The target is a SinR family protein from Alphaproteobacteria, or possibly one domain of it.

Target sequence: MATYIIGYDLNREGANYSARNKALTDRIKELFPTYWHHLDSTWLVVSSYTAVQIRDDLGRFLDNNDELFVGTVGAPAAWKGFSQRGSSWLKSHL

Starting nanobody, numbered sequentially along the chain: QVQLQESGGGLVEAGGSLRLSCLGSGLISSVDIVGWFRQAPGKEREFVASISTSDGSTNYADSVKGRFTISRDNAKNTVYLQMSSLKPEDTAVYYCAGYRILRPSVWGQGTQVTVSS

The two are predicted to dock like this:
Amino acid sequence: MATYIIGYDLNREGANYSARNKALTDRIKELFPTYWHHLDSTWLVVSSYTAVQIRDDLGRFLDNNDELFVGTVGAPAAWKGFSQRGSSWLKSHL
Amino acid sequence: QVQLQESGGGLVEAGGSLRLSCLGSGLISSVDIVGWFRQAPGKEREFVASISTSDGSTNYADSVKGRFTISRDNAKNTVYLQMSSLKPEDTAVYYCAGYRILRPSVWGQGTQVTVSS
């Protein structure tokens, strides 16, 4: 089990941005029931999958102009401005 | 190929209990995670609970912790959601779903749970 950061940048051009964003975020929620999403395009998830597996799975929802980063994350870490629930999650999983 | 079928939904009074079942031929061996989701009319689908098919570890939405229990019976290829202390806000269509990395998700047709006050 590791905590991963998932960061992405979806191309906002074209009529289908909303549909692509929904498909990607739905997939993240489906694969990673233990997740943190308190930034626009950044998620933390807990998983035993490898970073490569996560990249390859989520990559199916991206086009040639999109970017994706997947990496492990842990202490030391710092944050500011999140709710008590958002902060408590970070304290428990980092 | 996995096909999922939910059962056990129905009408129940507040404070009552129901057990939902999710049956799938080959469910345990063909997915990494089995989850329960729910959707009330006009709302987005929300996560309820999940269980890993490999080590049996579980996760719950905050709104159901302490009231709902997810479990599995490998011999019957079945995942259960035991719901207790039900509230009217638990009223929804409940869906069972299976997930495997690098594979499309599989979903059941849903079972209605209605909690009367």
């Amino acid at each position: 089990m590791a905590t991963y950061i998932i960061g992405y940048d979806l191309n906002r051009e074209g009529a289908n941005y909303s549909a692509r964003n929904k498909a990607l975020t739905d997939r993240i929620k489906e694969l990673f029931p233990t997740y943190w999403h308190h930034l626009d395009s950044t998620w933390l998830v807990v998983s035993s999958y490898t970073a490569v597996q996560i990249r390859d799975d989520l990559g199916r929802f991206l086009d040639n102009n999109d970017e994706l980063f997947v990496g492990t994350v842990g202490a030391p870490a710092a944050w500011k401005g999140f709710s008590q629930r958002g902060s408590s999650w970070l304290k428990s999983h980092l | 190929q996995v096909q999922l079928q939910e059962s056990g939904g129905g009408l129940v009074e507040a404070g009552g209990s129901l057990r939902l079942s999710c049956l799938g031929s080959g469910l345990i061996s063909s997915v990494d995670i089995v989850g329960w989701f729910r959707q009330a009319p006009g709302k987005e689908r929300e996560f309820v609970a999940s269980i890993s098919t490999s080590d049996g570890s579980t996760n719950y939405a905050d709104s159901v912790k302490g009231r709902f229990t997810i479990s599995r019976d490998n011999a019957k290829n079945t995942v259960y959601l035991q719901m207790s202390s039900l509230k009217p806000e638990d009223t929804a269509v409940y869906y069972c779903a299976g997930y495997r990395i690098l594979r499309p998700s599989v979903w059941g047709q849903g079972t209605q749970v209605t909690v009367s006050s």

All structures and binding effects here are model predictions, and experiments might show something different.

The first variant put arginine in place of the binder's Tyr99 and leucine in place of Ile101, and was expected to be a weaker binder. In the parent, these CDR3 residues lay against the target, Tyr99 on Glu30 and Ile101 on Tyr49, Gln53 and Asp57. The variant could not be placed reliably, and neither mutation could be blamed alone.

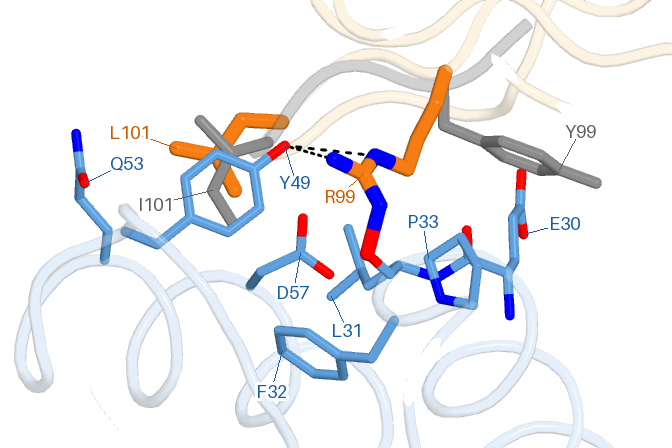
Arginine at 99 and leucine at 101 near target Glu30, Tyr49, Gln53 and Asp57, with old side chains gray, new ones orange and target residues blue. In every panel, a dashed line is a polar contact in that particular model; a bond that most other predictions lack is treated as absent in the text.

Tyrosine in place of Ile33, in CDR1, gave a predicted loss. The isoleucine had only grazed the target's Leu31, Pro33 and Tyr49. No dependable pose emerged with tyrosine, perhaps because that gap had too little room for an aromatic ring.

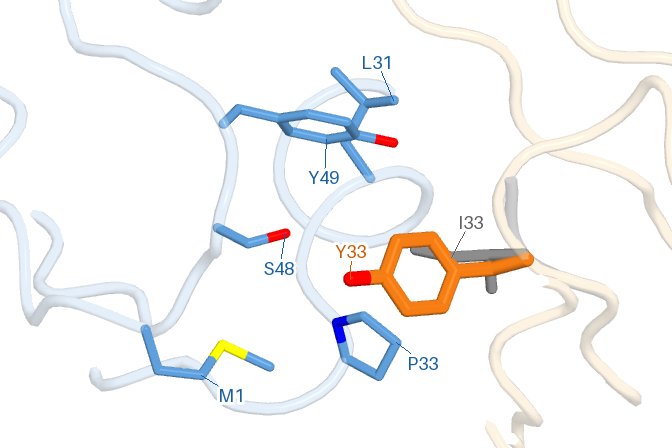
Tyrosine at 33, laid onto the parent's pose, near target Leu31, Pro33 and Tyr49.

With valine in place of Ile101, computed binding stayed about level. The shorter side chain still rested on the target's Tyr49, Gln53 and Asp57, and its backbone gained a hydrogen bond to Tyr49, while a few contacts elsewhere came and went. A slightly smaller branched hydrophobe apparently served as well. The parent was kept.

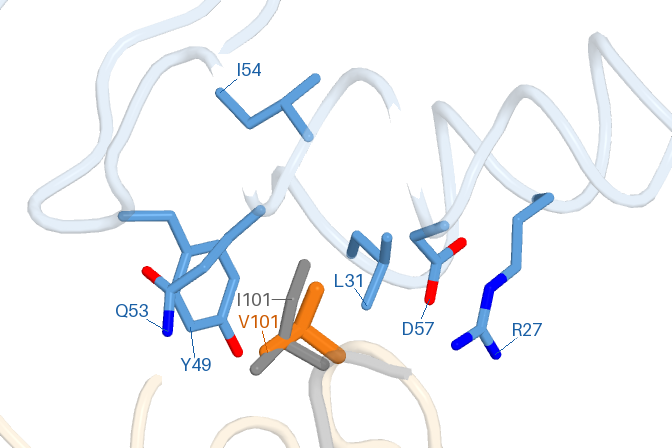
Valine at 101 beside target Tyr49, Gln53 and Asp57.

Lysine in place of Leu102, in CDR3, was expected to help. Like leucine, it lay against the target's Asp56, Asp57 and Arg60, keeping the backbone hydrogen bond to Asp57 but dropping the one to Arg60. A positive charge beside aspartates looks attractive, but no salt bridge appeared.

The gain may instead have come from a shift in pose. The binder's framework residues Phe37 and Phe47 settled on target Pro33 and Thr34, respectively, and its Ser57 bonded to the backbone of target Met1. In exchange, binder Asn59 lost a hydrogen bond to Thr34 and binder Asp62 a salt bridge to Arg85. This variant became the parent.

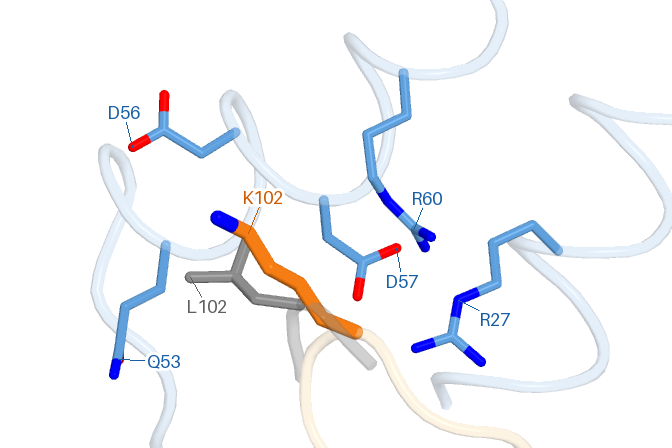
Lysine at 102 beside target Asp56, Asp57 and Arg60.

Asparagine in place of Thr58, together with leucine in place of Ile101, brought a predicted gain. Position 58, in CDR2, only brushed the target's Met1 before and after. Leu101 retained the packing on target Tyr49 and Gln53 and the backbone bond to Tyr49, but gave up Leu31 and Asp57. Binder Lys102 also stopped packing on the aspartates, and Ser105 lost a backbone bond to target Glu30. These thinner contacts did not explain the improvement, nor could it be assigned to either mutation. Both were carried forward.

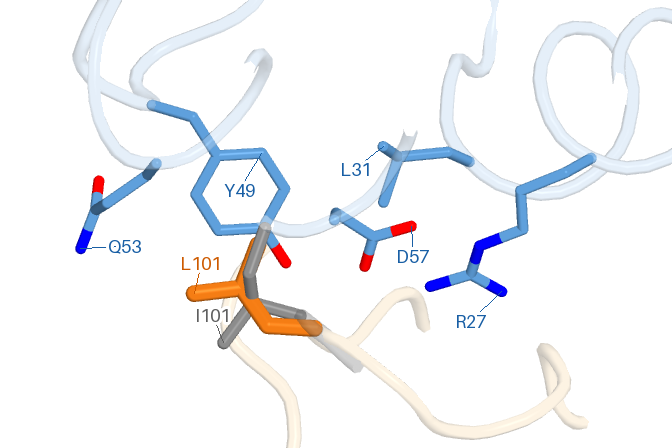
Leucine at 101 among target Leu31, Tyr49, Gln53 and Asp57.

Computed binding went down sharply with valine in place of Ile33 and leucine in place of Lys102. The binder's position 33 moved from target Tyr49 to Leu31 and Pro33, while position 102 traded packing on Arg60 for Asp56 and Asp57. The pose shifted, pulling binder Phe37 and Phe47 off the Pro33 and Thr34 patch and bringing binder Lys65 near the like-charged Arg85 of the target. Lost aromatic packing and charge repulsion could account for the drop, whichever mutation caused them.

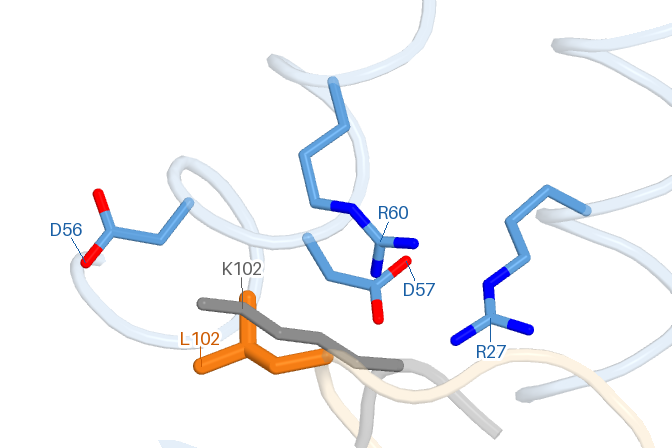
Leucine at 102 near target Asp56, Asp57 and Arg60.

Glutamine in place of Asn59, in CDR2, was expected to hurt. In the parent, the asparagine sat against the target's Val46 and formed a hydrogen bond with His93. Glutamine touched both but made no such bond, suggesting that its extra methylene carried the amide out of position.

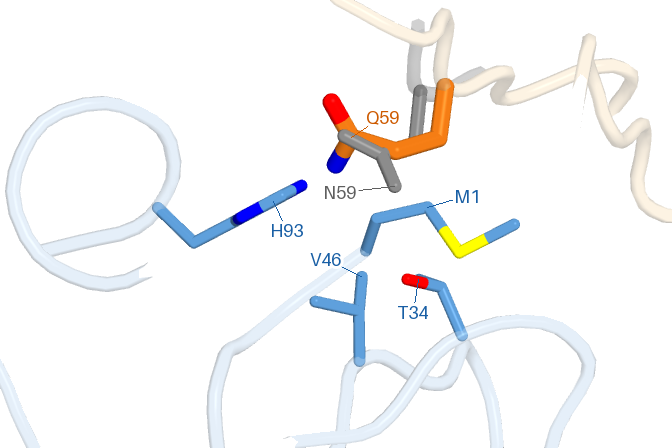
Glutamine at 59 beside target Val46 and His93.

Alanine in place of Leu101 produced a large predicted loss. Leucine had covered the target's Tyr49 and Gln53, and without it the complex had no convincing arrangement. Alanine could in principle make the same backbone bond to Tyr49, so the missing hydrophobic bulk was the likelier cause.

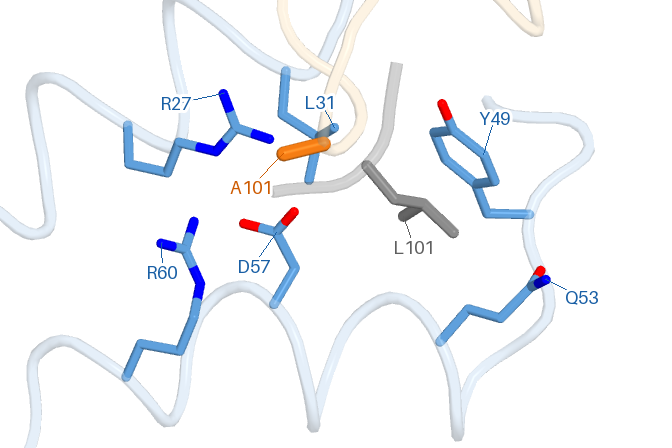
Alanine at 101, laid onto the parent's pose, near target Tyr49 and Gln53.

A variant with serine in place of Tyr99 and tyrosine in place of Ser105 was expected to be a much weaker binder. The ring of Tyr99 had spread across the target's Glu30, Leu31, Phe32 and Pro33, whereas Ser105 scarcely reached Glu30. The variant's position was uncertain. Removing so broad a contact seemed costly, although the added bulk at 105 may also have interfered.

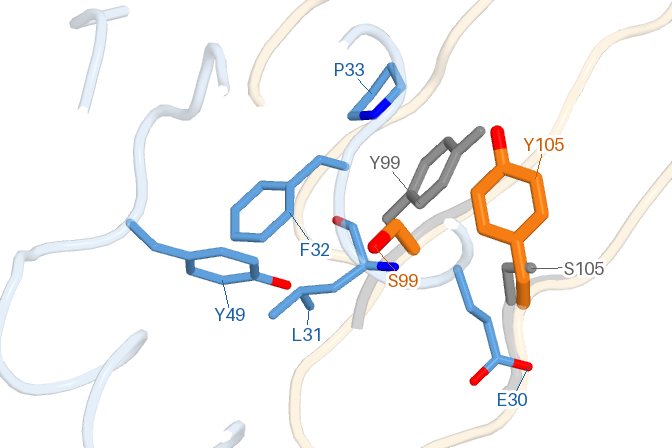
Serine at 99 and tyrosine at 105, laid onto the parent's pose, near target Glu30 through Pro33.

Tyrosine in place of Arg100 sent computed binding far down and left no trustworthy pose. This CDR3 arginine had been hydrogen-bonded to the target's Arg27 through its backbone, which tyrosine shares, so the contacts offered little explanation. Its side chain may have helped shape the loop.

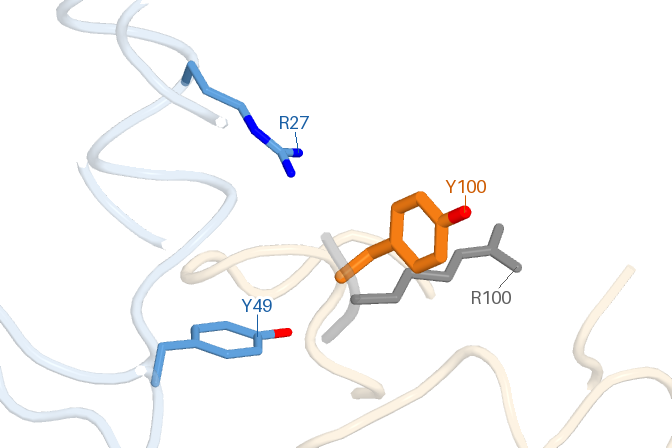
Tyrosine at 100, laid onto the parent's pose, near target Arg27 and Tyr49.

For histidine in place of Leu101, the predicted loss was large. Leucine's packing on the target's Tyr49 and Gln53 gave way to an unresolved interface. Histidine is comparable in size but flat and polar, so filling the space was apparently not enough.

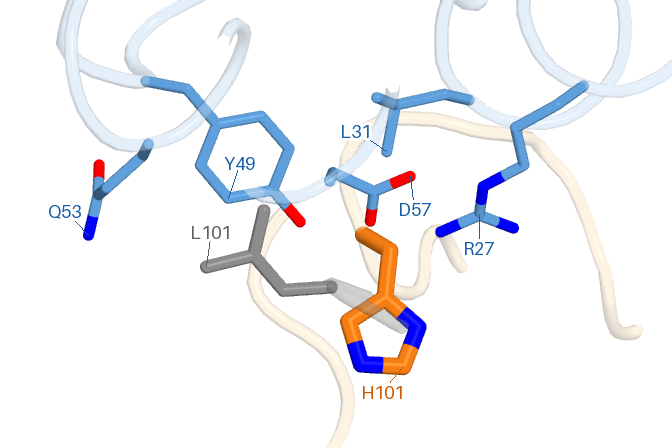
Histidine at 101, laid onto the parent's pose, near target Tyr49 and Gln53.

Proline in place of Ser105, in CDR3, was expected to make a stronger binder. Where serine had merely skimmed the target's helical Glu30, the proline ring packed against it. Proline also restricts the backbone, and may have steadied the loop in its bound shape. This variant became the parent.

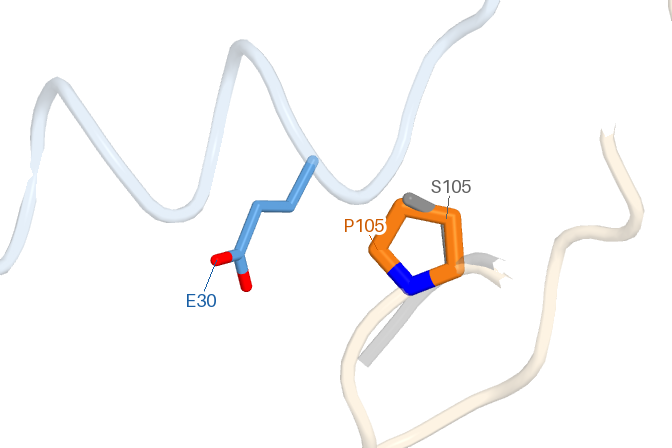
Proline at 105 beside target Glu30.

Serine in place of Tyr99, this time with leucine in place of Arg100, was expected to hurt badly. The pair removed the ring lying across target Glu30 to Pro33 and altered the residue whose backbone held target Arg27. No reliable pose remained. Since replacing Arg100 alone had already been damaging, the share due to Tyr99 stayed unknown.

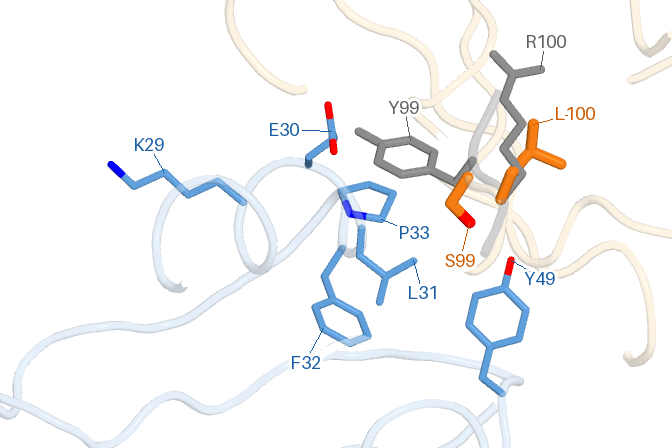
Serine at 99 and leucine at 100 near target Glu30, Leu31, Phe32 and Pro33.

Computed binding fell with leucine in place of Asn59. Leucine preserved the packing on the target's Val46 but could not hydrogen-bond to His93, and binder Ser57 also lost its bond to the backbone of target Met1. Taken with glutamine, this suggested that the position needed both a polar group and the proper reach.

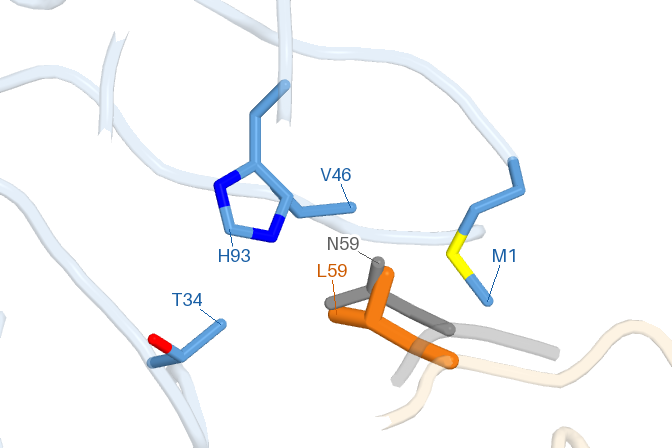
Leucine at 59 near target Met1, Val46 and His93.

Lysine in place of Leu101 was expected to give a far weaker binder, and it found no settled position on the target. Although target Asp57 was nearby, a flexible, charged side chain was probably a poor substitute for the compact hydrophobe on Tyr49 and Gln53.

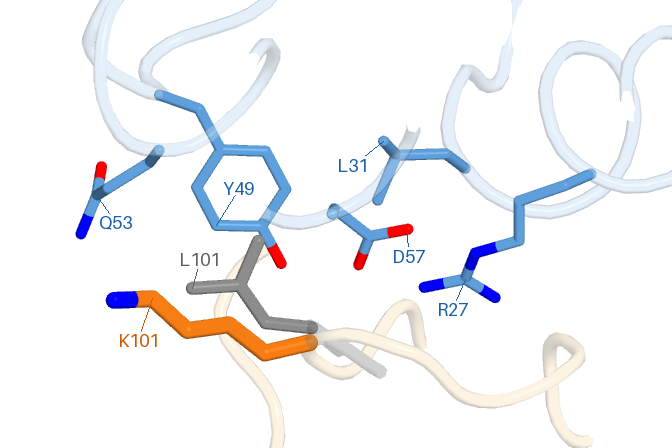
Lysine at 101, laid onto the parent's pose, near target Tyr49, Gln53 and Asp57.

A steep predicted loss followed leucine in place of Asp32, in CDR1. The aspartate had both leaned on the target's Tyr49 and formed a hydrogen bond with it. Leucine has a similar outline but no polar atoms in its side chain, and the pose became uncertain, pointing to that bond as an anchor.

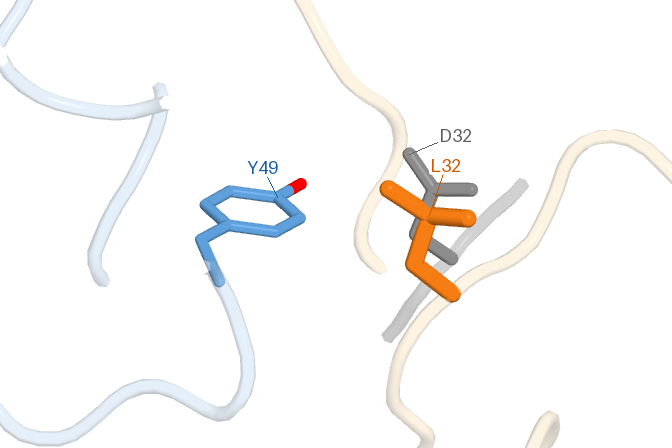
Leucine at 32 beside target Tyr49.

Glycine in place of Lys102 left computed binding essentially unchanged. The packing on the target's Arg60 disappeared, but the backbone hydrogen bond to Asp57 survived. In this parent, then, lysine's charge and length seemed to contribute little. Lysine was retained.

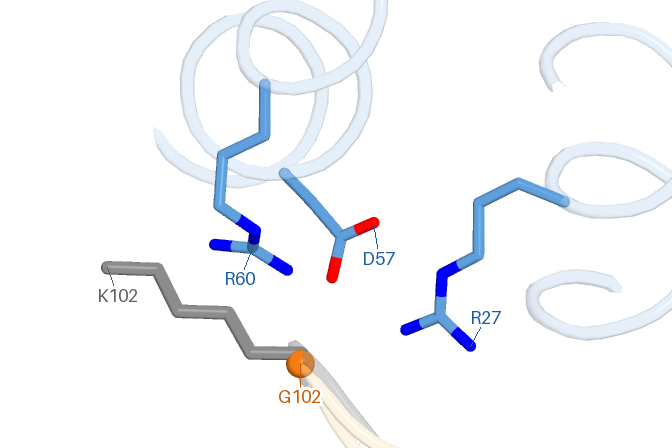
Glycine at 102 near target Asp57 and Arg60.

Tryptophan in place of Lys102 was expected neither to help nor to hurt. Beyond lysine's contacts, it packed on the target's Asp56 and Asp57 and added a backbone bond to Arg60. More contact with this charged surface thus brought no predicted benefit, and the parent stood.

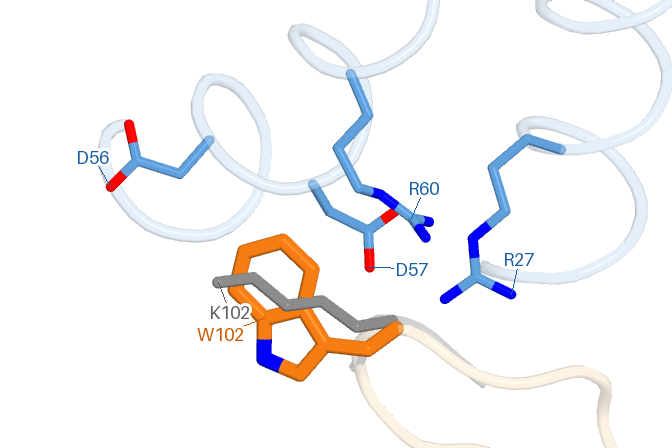
Tryptophan at 102 beside target Asp56, Asp57 and Arg60.

The best design carried asparagine in place of Thr58, leucine in place of Ile101, lysine in place of Leu102 and proline in place of Ser105. It was expected to be a much stronger binder than the starting nanobody, and its interface was modelled with confidence.

Final sequence: QVQLQESGGGLVEAGGSLRLSCLGSGLISSVDIVGWFRQAPGKEREFVASISTSDGSNNYADSVKGRFTISRDNAKNTVYLQMSSLKPEDTAVYYCAGYRLKRPPVWGQGTQVTVSS

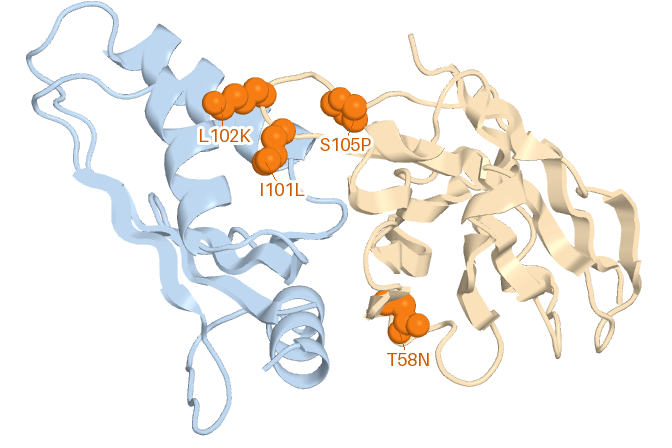
The whole final complex, with the target pale blue, the binder pale orange and side chains that differ from the start as orange spheres.

For this target, the predictions favored a binder that held Tyr49 in two ways, with a hydrogen-bonding aspartate at binder position 32 and a medium-sized, branched hydrophobe at 101. Isoleucine, valine and leucine were each accommodated at 101, whereas alanine, histidine and lysine were strongly disfavored, as was leucine at 32. Binder Ile33 also touched Tyr49 and was best left without an aromatic ring.

The target's stretch from Glu30 to Thr34 was best covered by rings: binder Tyr99, Phe37, Phe47 and Pro105. Every variant lacking Tyr99 fared worse, though each carried a second mutation. Target His93 favored the short amide of binder Asn59 over glutamine or leucine.

The backbone of CDR3 supplied the remaining grip on the target's helices, with binder Arg100 and Arg103 bonding to Arg27 and position 102 to Asp57. Arginine was worth keeping at 100, while 102 accepted lysine, glycine or tryptophan about equally, with leucine less favored. Overall, the predictions favored preserving these backbone bonds and the framework's aromatic packing, and avoiding poses that brought a positive charge near target Arg85.